The target was a GYD domain-containing protein from Nitrospina sp.

Target sequence: MAKYHILGKFTDQGIKNVKETVKRSERFEEMAKGKGVEITEIMWLLGEHDVFCIAEAENDQTVTALLLQAGSLGFLTTSTSRAFTRDEMEDIVKQMN

Starting binder sequence: SPTPDEQAMNDYYTFLMLSDADTPLLMRIGSAARAFVDARDAGRGSAREYHAETLRLLDQIPRGSPEVERFRARVEALGQ

In silico complex, binder last:
Amino acid sequence: MAKYHILGKFTDQGIKNVKETVKRSERFEEMAKGKGVEITEIMWLLGEHDVFCIAEAENDQTVTALLLQAGSLGFLTTSTSRAFTRDEMEDIVKQMN
Amino acid sequence: SPTPDEQAMNDYYTFLMLSDADTPLLMRIGSAARAFVDARDAGRGSAREYHAETLRLLDQIPRGSPEVERFRARVEALGQ
């Protein structure tokens, strides 16, 4: 299972309906589970971004399908990074010459 | 291209995300729809019961929103 670091910004539609954001996050977790993605952290942020989450999925295609489907609803735009654990990074560094 | 089952589940997730209905009711609807598909694919007679239960639960949702009507139509088509 790969880890993904996901930052979200509310769209205009998302901020207009911000009172629903917690309910919407619970339903997003259910959609994610149905697509093979586990959401292990969700937090709302003060700053440039509005929402942060950590996801675990088999591969990039799985998480991309989730984010495109969720994003098409028009409440968030997202920026996603493949995240590496300490142990994964140690293994990656061993491959350097 | 998505299969009819995949189309129905994608429409369920859109309905789930957008509906004003109670989240527990929406999750029961999703569970019944999955049970229908599973029973149908296994050739079990219980498929008819799960299909009817899915529609019965959907009848608790006010009609009119595009997402609920789209999902209802998917469920009806899958039972044909």

All structures and binding effects described here were predicted by computation, and none was measured.

## Design 1: Y13I and L26D

Introducing Y13I and L26D into the starting binder gave a large decline in predicted binding. Tyr13, in the binder's first helix, had rested against the target's Met31 and Lys35, while Leu26, in the second helix, had only grazed the target's Arg27. The variant could not be placed on the target with confidence. Isoleucine may have covered less of Met31 than the aromatic ring did, or aspartate may have been costly at a formerly hydrophobic position. The starting binder remained the current lead.

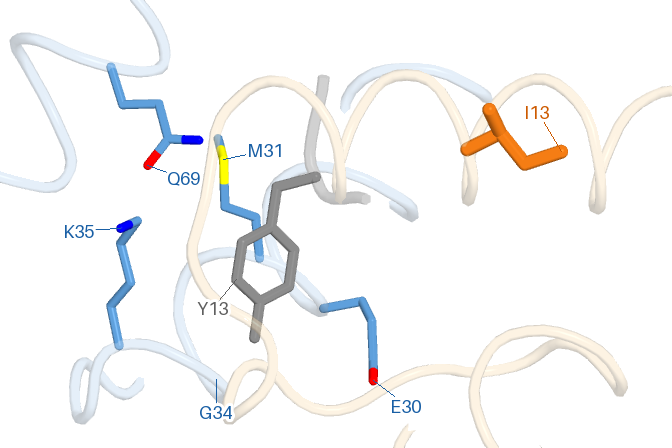
Y13I, overlaid on the earlier pose near target Met31 and Lys35, with the old side chain gray, the new one orange and target residues blue. Throughout, dashed lines are the polar contacts of just the one model drawn; a bond that most other predictions lack is treated as absent in the text.

## Design 2: L16Y and M17F

Together, L16Y and M17F were expected to lower affinity sharply. In the binder's first helix, Leu16 had lain against the target's Arg27 and Glu30, its backbone hydrogen-bonded to Arg27. Met17 had nestled among the target's Arg24, Arg27, Phe28, Met31 and Leu73. No reliable complex emerged, perhaps because rigid rings could not fit where aliphatic chains had. Neither mutation could be singled out, and both were dropped.

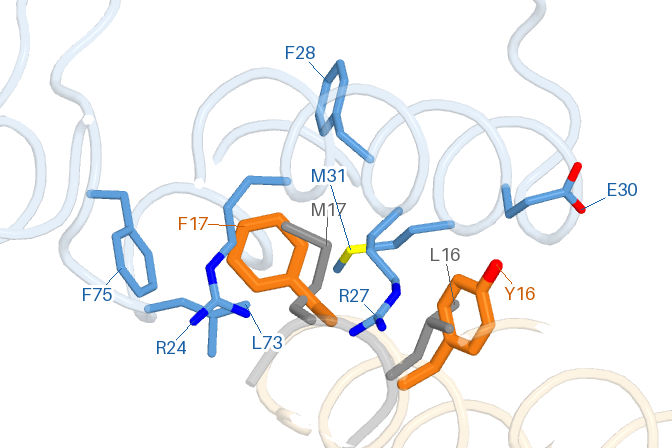
L16Y and M17F among target Arg24, Arg27, Phe28, Glu30, Met31 and Leu73.

## Design 3: Q7A and R44E

Predicted binding after Q7A and R44E was improved. Neither position, one in the binder's first helix and the other in a loop, made steady contact with the target before or after, so the contacts did not explain the gain. Alanine's preference for helices or the shift in overall charge may have helped. Both mutations were carried forward in the new lead.

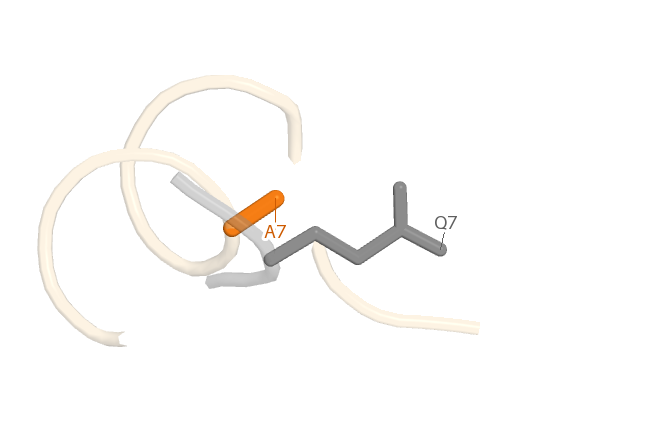
Q7A, with no target residue close enough to be drawn.

## Design 4: S19T

Modelled binding of the target deteriorated after S19T. Ser19, in the loop joining the binder's first two helices, had formed a backbone hydrogen bond to the target's Arg27, and threonine kept it. The contacts therefore offered no explanation, although threonine's branch at the beta carbon may have strained the turn. The current lead retained serine.

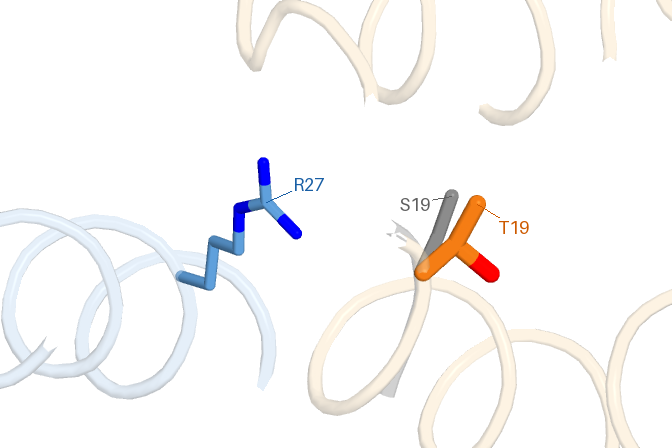
S19T beside target Arg27.

## Design 5: T14N

Introducing T14N brought a steep decline in predicted binding. Thr14, in the binder's first helix, had only brushed the target's Gln69 and Leu73, yet the variant had no dependable binding mode. Such light contact hardly accounted for the loss. Asparagine, which is more polar and a poor helix former, may have been an unsuitable neighbor for Leu73. It was not kept.

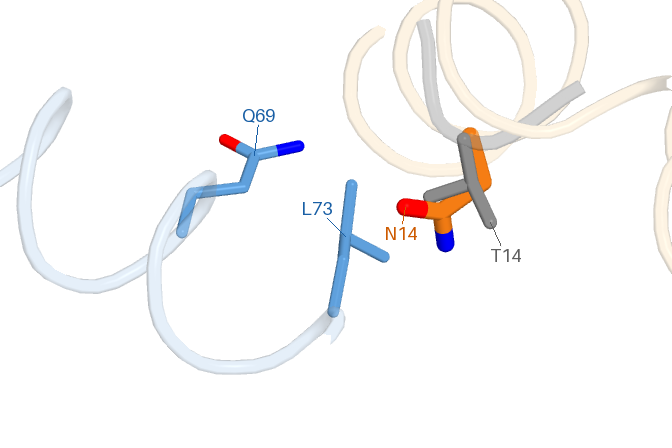
T14N, overlaid on the earlier pose near target Gln69 and Leu73.

## Design 6: S1Q and T23D

The pair S1Q and T23D was expected to lower affinity greatly. Ser1, at the binder's amino terminus, had no lasting contact with the target. Thr23, in the second helix, had both hydrogen-bonded to the target's Arg27 and leaned against it. The variant's position on the target was uncertain. T23D was the likelier cause, given its location, but it was not tested alone. The current lead was unchanged.

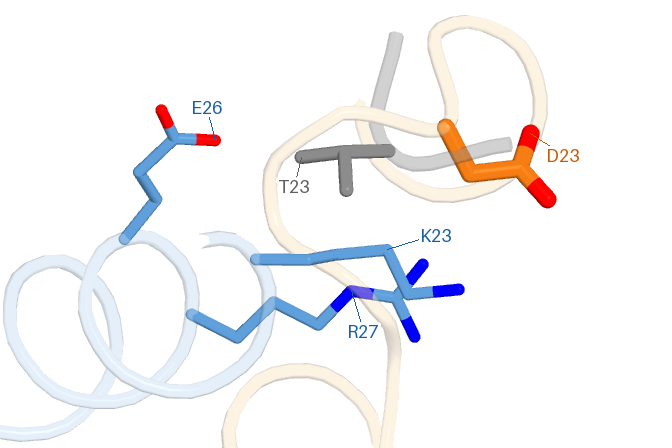
T23D, overlaid on the earlier pose near target Lys23, Glu26 and Arg27.

## Design 7: T23E

Predicted binding after T23E alone was greatly reduced. The binder's Thr23 had supplied a hydrogen bond and close packing to the target's Arg27, and with glutamate no convincing complex formed. An acid might seem a natural partner for arginine, but both designs with one here fared badly. The site probably suited a compact, neutral hydroxyl, and the target's nearby Glu26 may have repelled a negative charge. Threonine stayed.

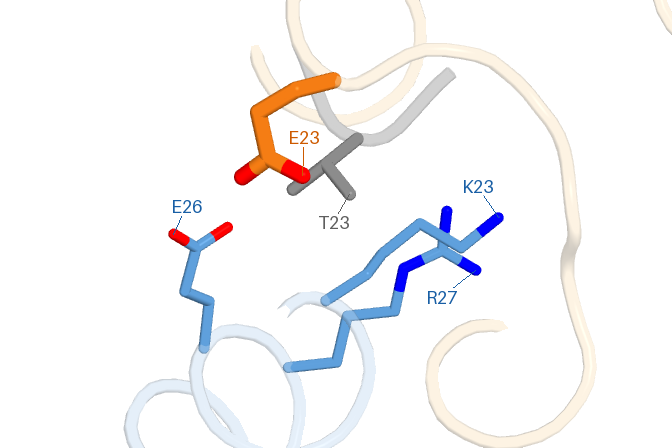
T23E, overlaid on the earlier pose near target Lys23, Glu26 and Arg27.

## Design 8: D22N

Computed binding deteriorated sharply after D22N. Asp22, in the binder loop just before the second helix, had made only glancing contact with the target's Arg27, and the variant could not be positioned reliably. Asparagine has nearly the same shape but no charge. The loss may thus have reflected weaker attraction to the target's Lys23 and Arg27, or poorer capping of the binder's helix. The mutation was discarded.

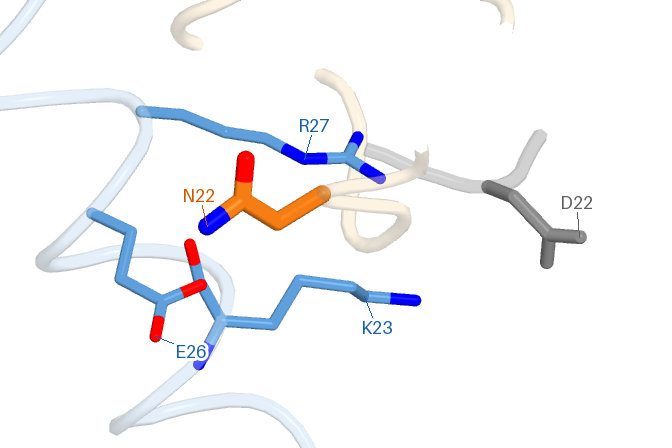
D22N, overlaid on the earlier pose near target Lys23, Glu26 and Arg27.

## Design 9: N10K

Introducing N10K produced a large drop in predicted binding. Asn10, in the binder's first helix, had hydrogen-bonded to the target's Lys35, and the variant found no well-defined placement. An asparagine side chain can accept a hydrogen bond from lysine, whereas a second lysine cannot, and the like charges would probably repel. The current lead kept asparagine.

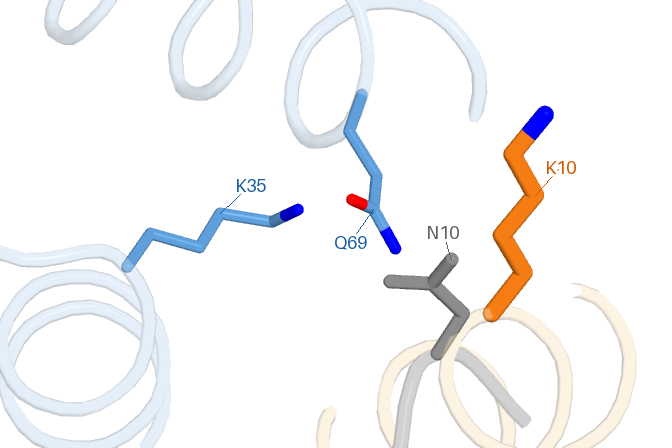
N10K near target Lys35 and Gln69.

## Design 10: S19V

S19V in the binder was expected to lower affinity severely. In place of the loop's backbone hydrogen bond from Ser19 to the target's Arg27, the model gave no trustworthy interface. Valine is branched like threonine but lacks its hydroxyl, and it fared worse. This order suggested that the turn benefited both from an unbranched side chain and from a hydroxyl group. Serine was again retained.

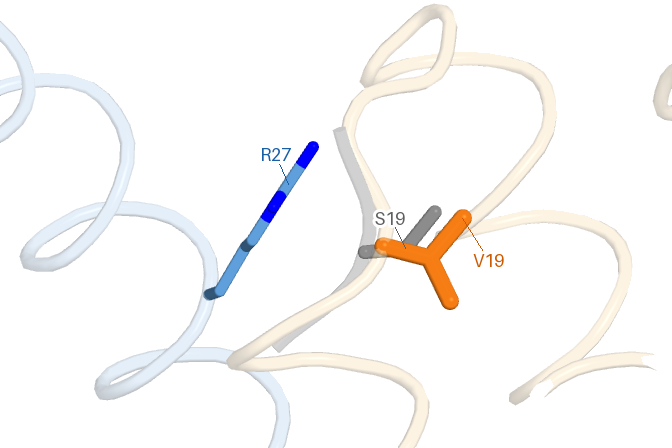
S19V beside target Arg27.

## Design 11: Y13H and L16N

Predicted binding after Y13H and L16N was much reduced. In the binder's first helix, Tyr13 had covered the target's Met31, and Leu16 had lain along its Arg27 and Glu30, with a backbone hydrogen bond to Arg27. The variant had no credible binding mode. Both mutations removed nonpolar surface from the contact face, a plausible cause of the loss, though their shares could not be separated. Neither was adopted.

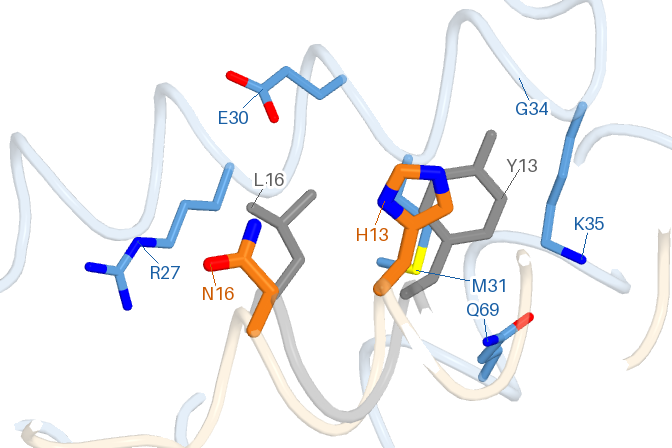
Y13H and L16N near target Arg27, Glu30, Met31 and Lys35.

## Design 12: S19E and A21P

Modelled binding deteriorated greatly after S19E and A21P. The binder's Ser19 and Ala21 had each offered a backbone hydrogen bond to the target's Arg27, and the double mutant could not be placed with any certainty. Backbone bonds depend on the shape of a loop, which either proline's constraining ring or the loss of serine could have altered. The current lead stood.

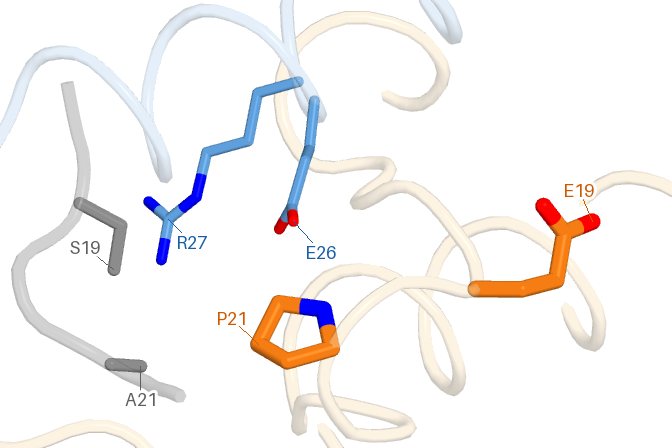
S19E and A21P, overlaid on the earlier pose near target Glu26 and Arg27.

## Design 13: L16Y

Introducing L16Y by itself gave a large decline in predicted binding. The binder's Leu16 had fitted against the target's Arg27 and Glu30 while its backbone bonded to Arg27, but tyrosine yielded no reliable complex, possibly because its ring was too bulky. This mutation was thus sufficient for a loss like that of Design 2, leaving the effect of M17F unknown. Leucine was kept.

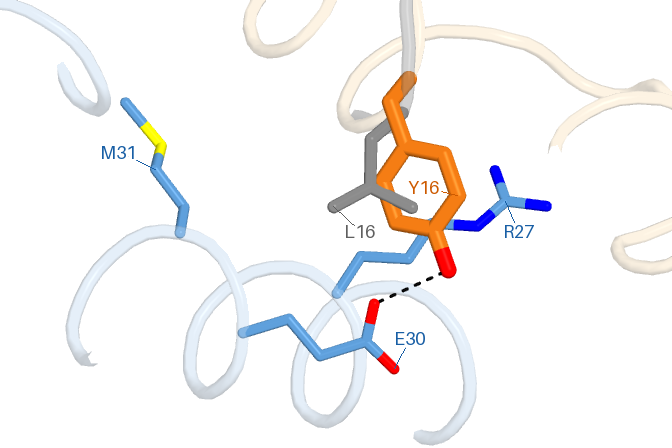
L16Y near target Arg27, Glu30 and Met31.

## Design 14: M27F

M27F in the binder was expected to raise affinity for the target. Met27, in the second helix, had rested on the target's Glu30, and phenylalanine did the same. With no new partner, the reason for the gain could only be inferred: a flat, rigid ring may have covered the nonpolar stem of the glutamate better than a flexible methionine. This design became the current lead, with Q7A, R44E and M27F.

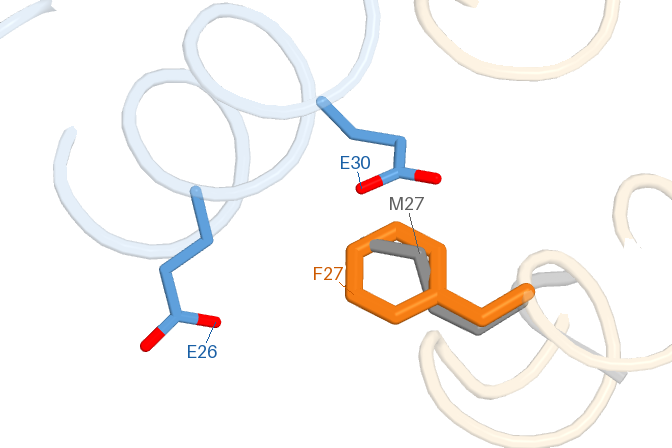
M27F near target Glu26 and Glu30.

## Design 15: L16E

Predicted binding after L16E was sharply reduced. The binder's Leu16 had sat against the target's Arg27 and Glu30, with its backbone bonded to the arginine, and the glutamate variant had no clear placement. Any attraction to Arg27 may have been outweighed by repulsion from Glu30. Taken with the tyrosine and asparagine designs, the result suggested a need for a medium-sized hydrophobic side chain. The mutation was dropped.

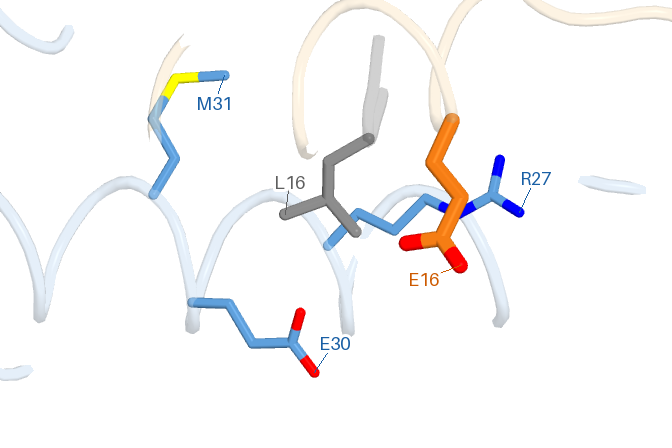
L16E near target Arg27, Glu30 and Met31.

## Design 16: A21S

Computed binding deteriorated steeply after A21S. Ala21, in the binder's loop, had hydrogen-bonded to the target's Arg27 through its backbone, and the variant could not be modelled confidently on the target. Serine could in principle make the same bond, so the contacts left the loss unexplained. Its hydroxyl may have favored a different loop conformation. Alanine remained.

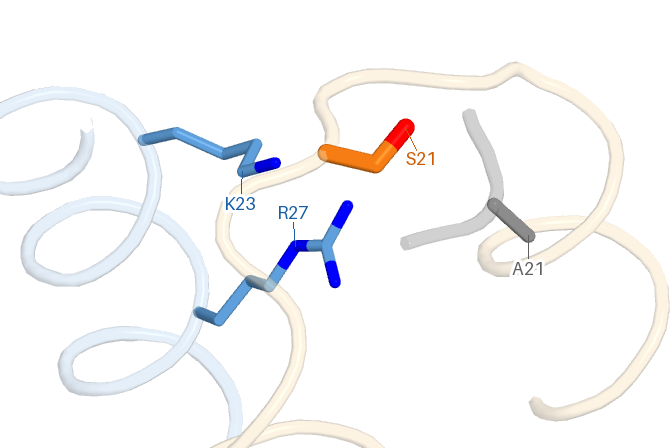
A21S, overlaid on the earlier pose near target Lys23 and Arg27.

## Design 17: D41E

Introducing D41E gave an improvement in predicted binding. This position in the binder's second helix had no steady target contact as either residue. Elsewhere, the binder's Asn10 recovered a backbone hydrogen bond to the target's Gln69, which had also been present in the starting complex. Glutamate favors helices more than aspartate while keeping the charge, so it may have acted indirectly by steadying the fold. The mutation joined the current lead.

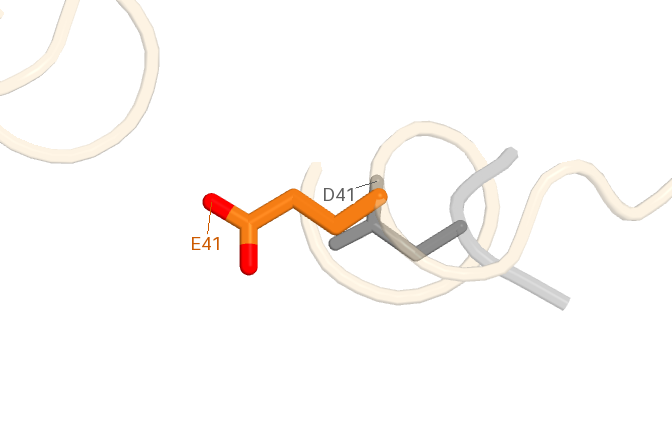
D41E, with the old binder overlaid on the new pose and no target residue close enough to be drawn.

## Design 18: Y13W

Y13W in the binder was expected to lower affinity drastically. Tyr13, in the first helix, had lain against the target's Met31 and Gly34, and tryptophan left the binding mode unresolved. Its larger double ring may not have fitted so close to the target's helix. Since the designs containing isoleucine or histidine here had also fared poorly, albeit with second mutations, tyrosine's particular shape may have mattered more than aromaticity alone. The current lead was retained.

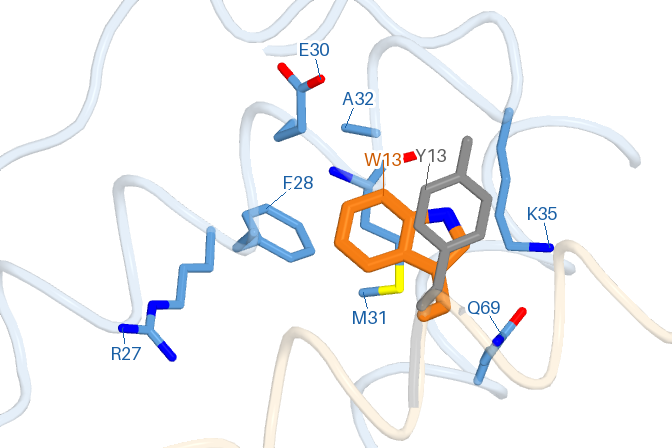
Y13W, overlaid on the earlier pose near target Glu30, Met31, Ala32 and Lys35.

## What the predictions favored

The best binder was Design 17, carrying Q7A, M27F, D41E and R44E. Its predicted binding was far better than that of the starting binder, and its interface was modelled with confidence.

Final binder sequence: SPTPDEAAMNDYYTFLMLSDADTPLLFRIGSAARAFVDAREAGEGSAREYHAETLRLLDQIPRGSPEVERFRARVEALGQ

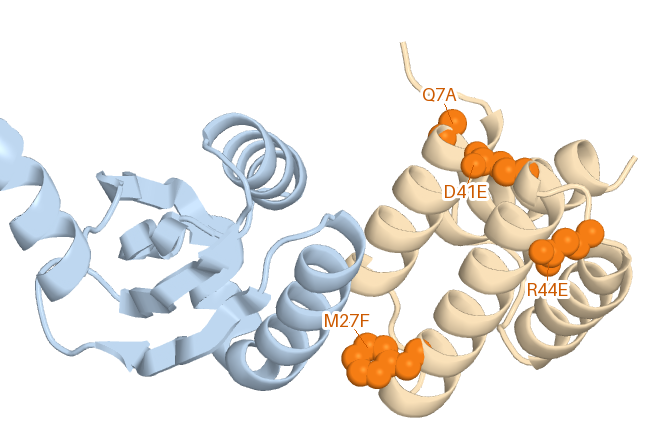
The final complex, with the target pale blue, the binder pale orange and the side chains that differ from the start shown as orange spheres.

The predictions favored a binder that surrounded the target's Arg27 with hydrogen bonds, from the backbones of Leu16, Ser19 and Ala21 and from Thr23. This arrangement appeared to need small residues at binder positions 19 and 21, aspartate at 22 and a compact, neutral hydroxyl at 23.

Beside it, the models favored closely fitted hydrophobic side chains. The binder's Met17 lay among the target's Arg24, Arg27, Phe28, Met31 and Leu73, and its Leu18 met Leu73 and Phe75, although neither was varied alone. Tyrosine at binder position 13 suited the target's Met31 and Gly34, while leucine at 16 and phenylalanine at 27 suited its Glu30. The binder's Asn10 provided a neutral polar partner for the target's Lys35.

The predictions disfavored larger rings at binder positions 13 and 16, acids at 16 and 23, lysine at 10, asparagine at 14 and 22, branching at 19 and even serine at 21. They favored preserving the contact face, with phenylalanine at 27 as the one beneficial mutation there, and seeking other gains at positions away from the target.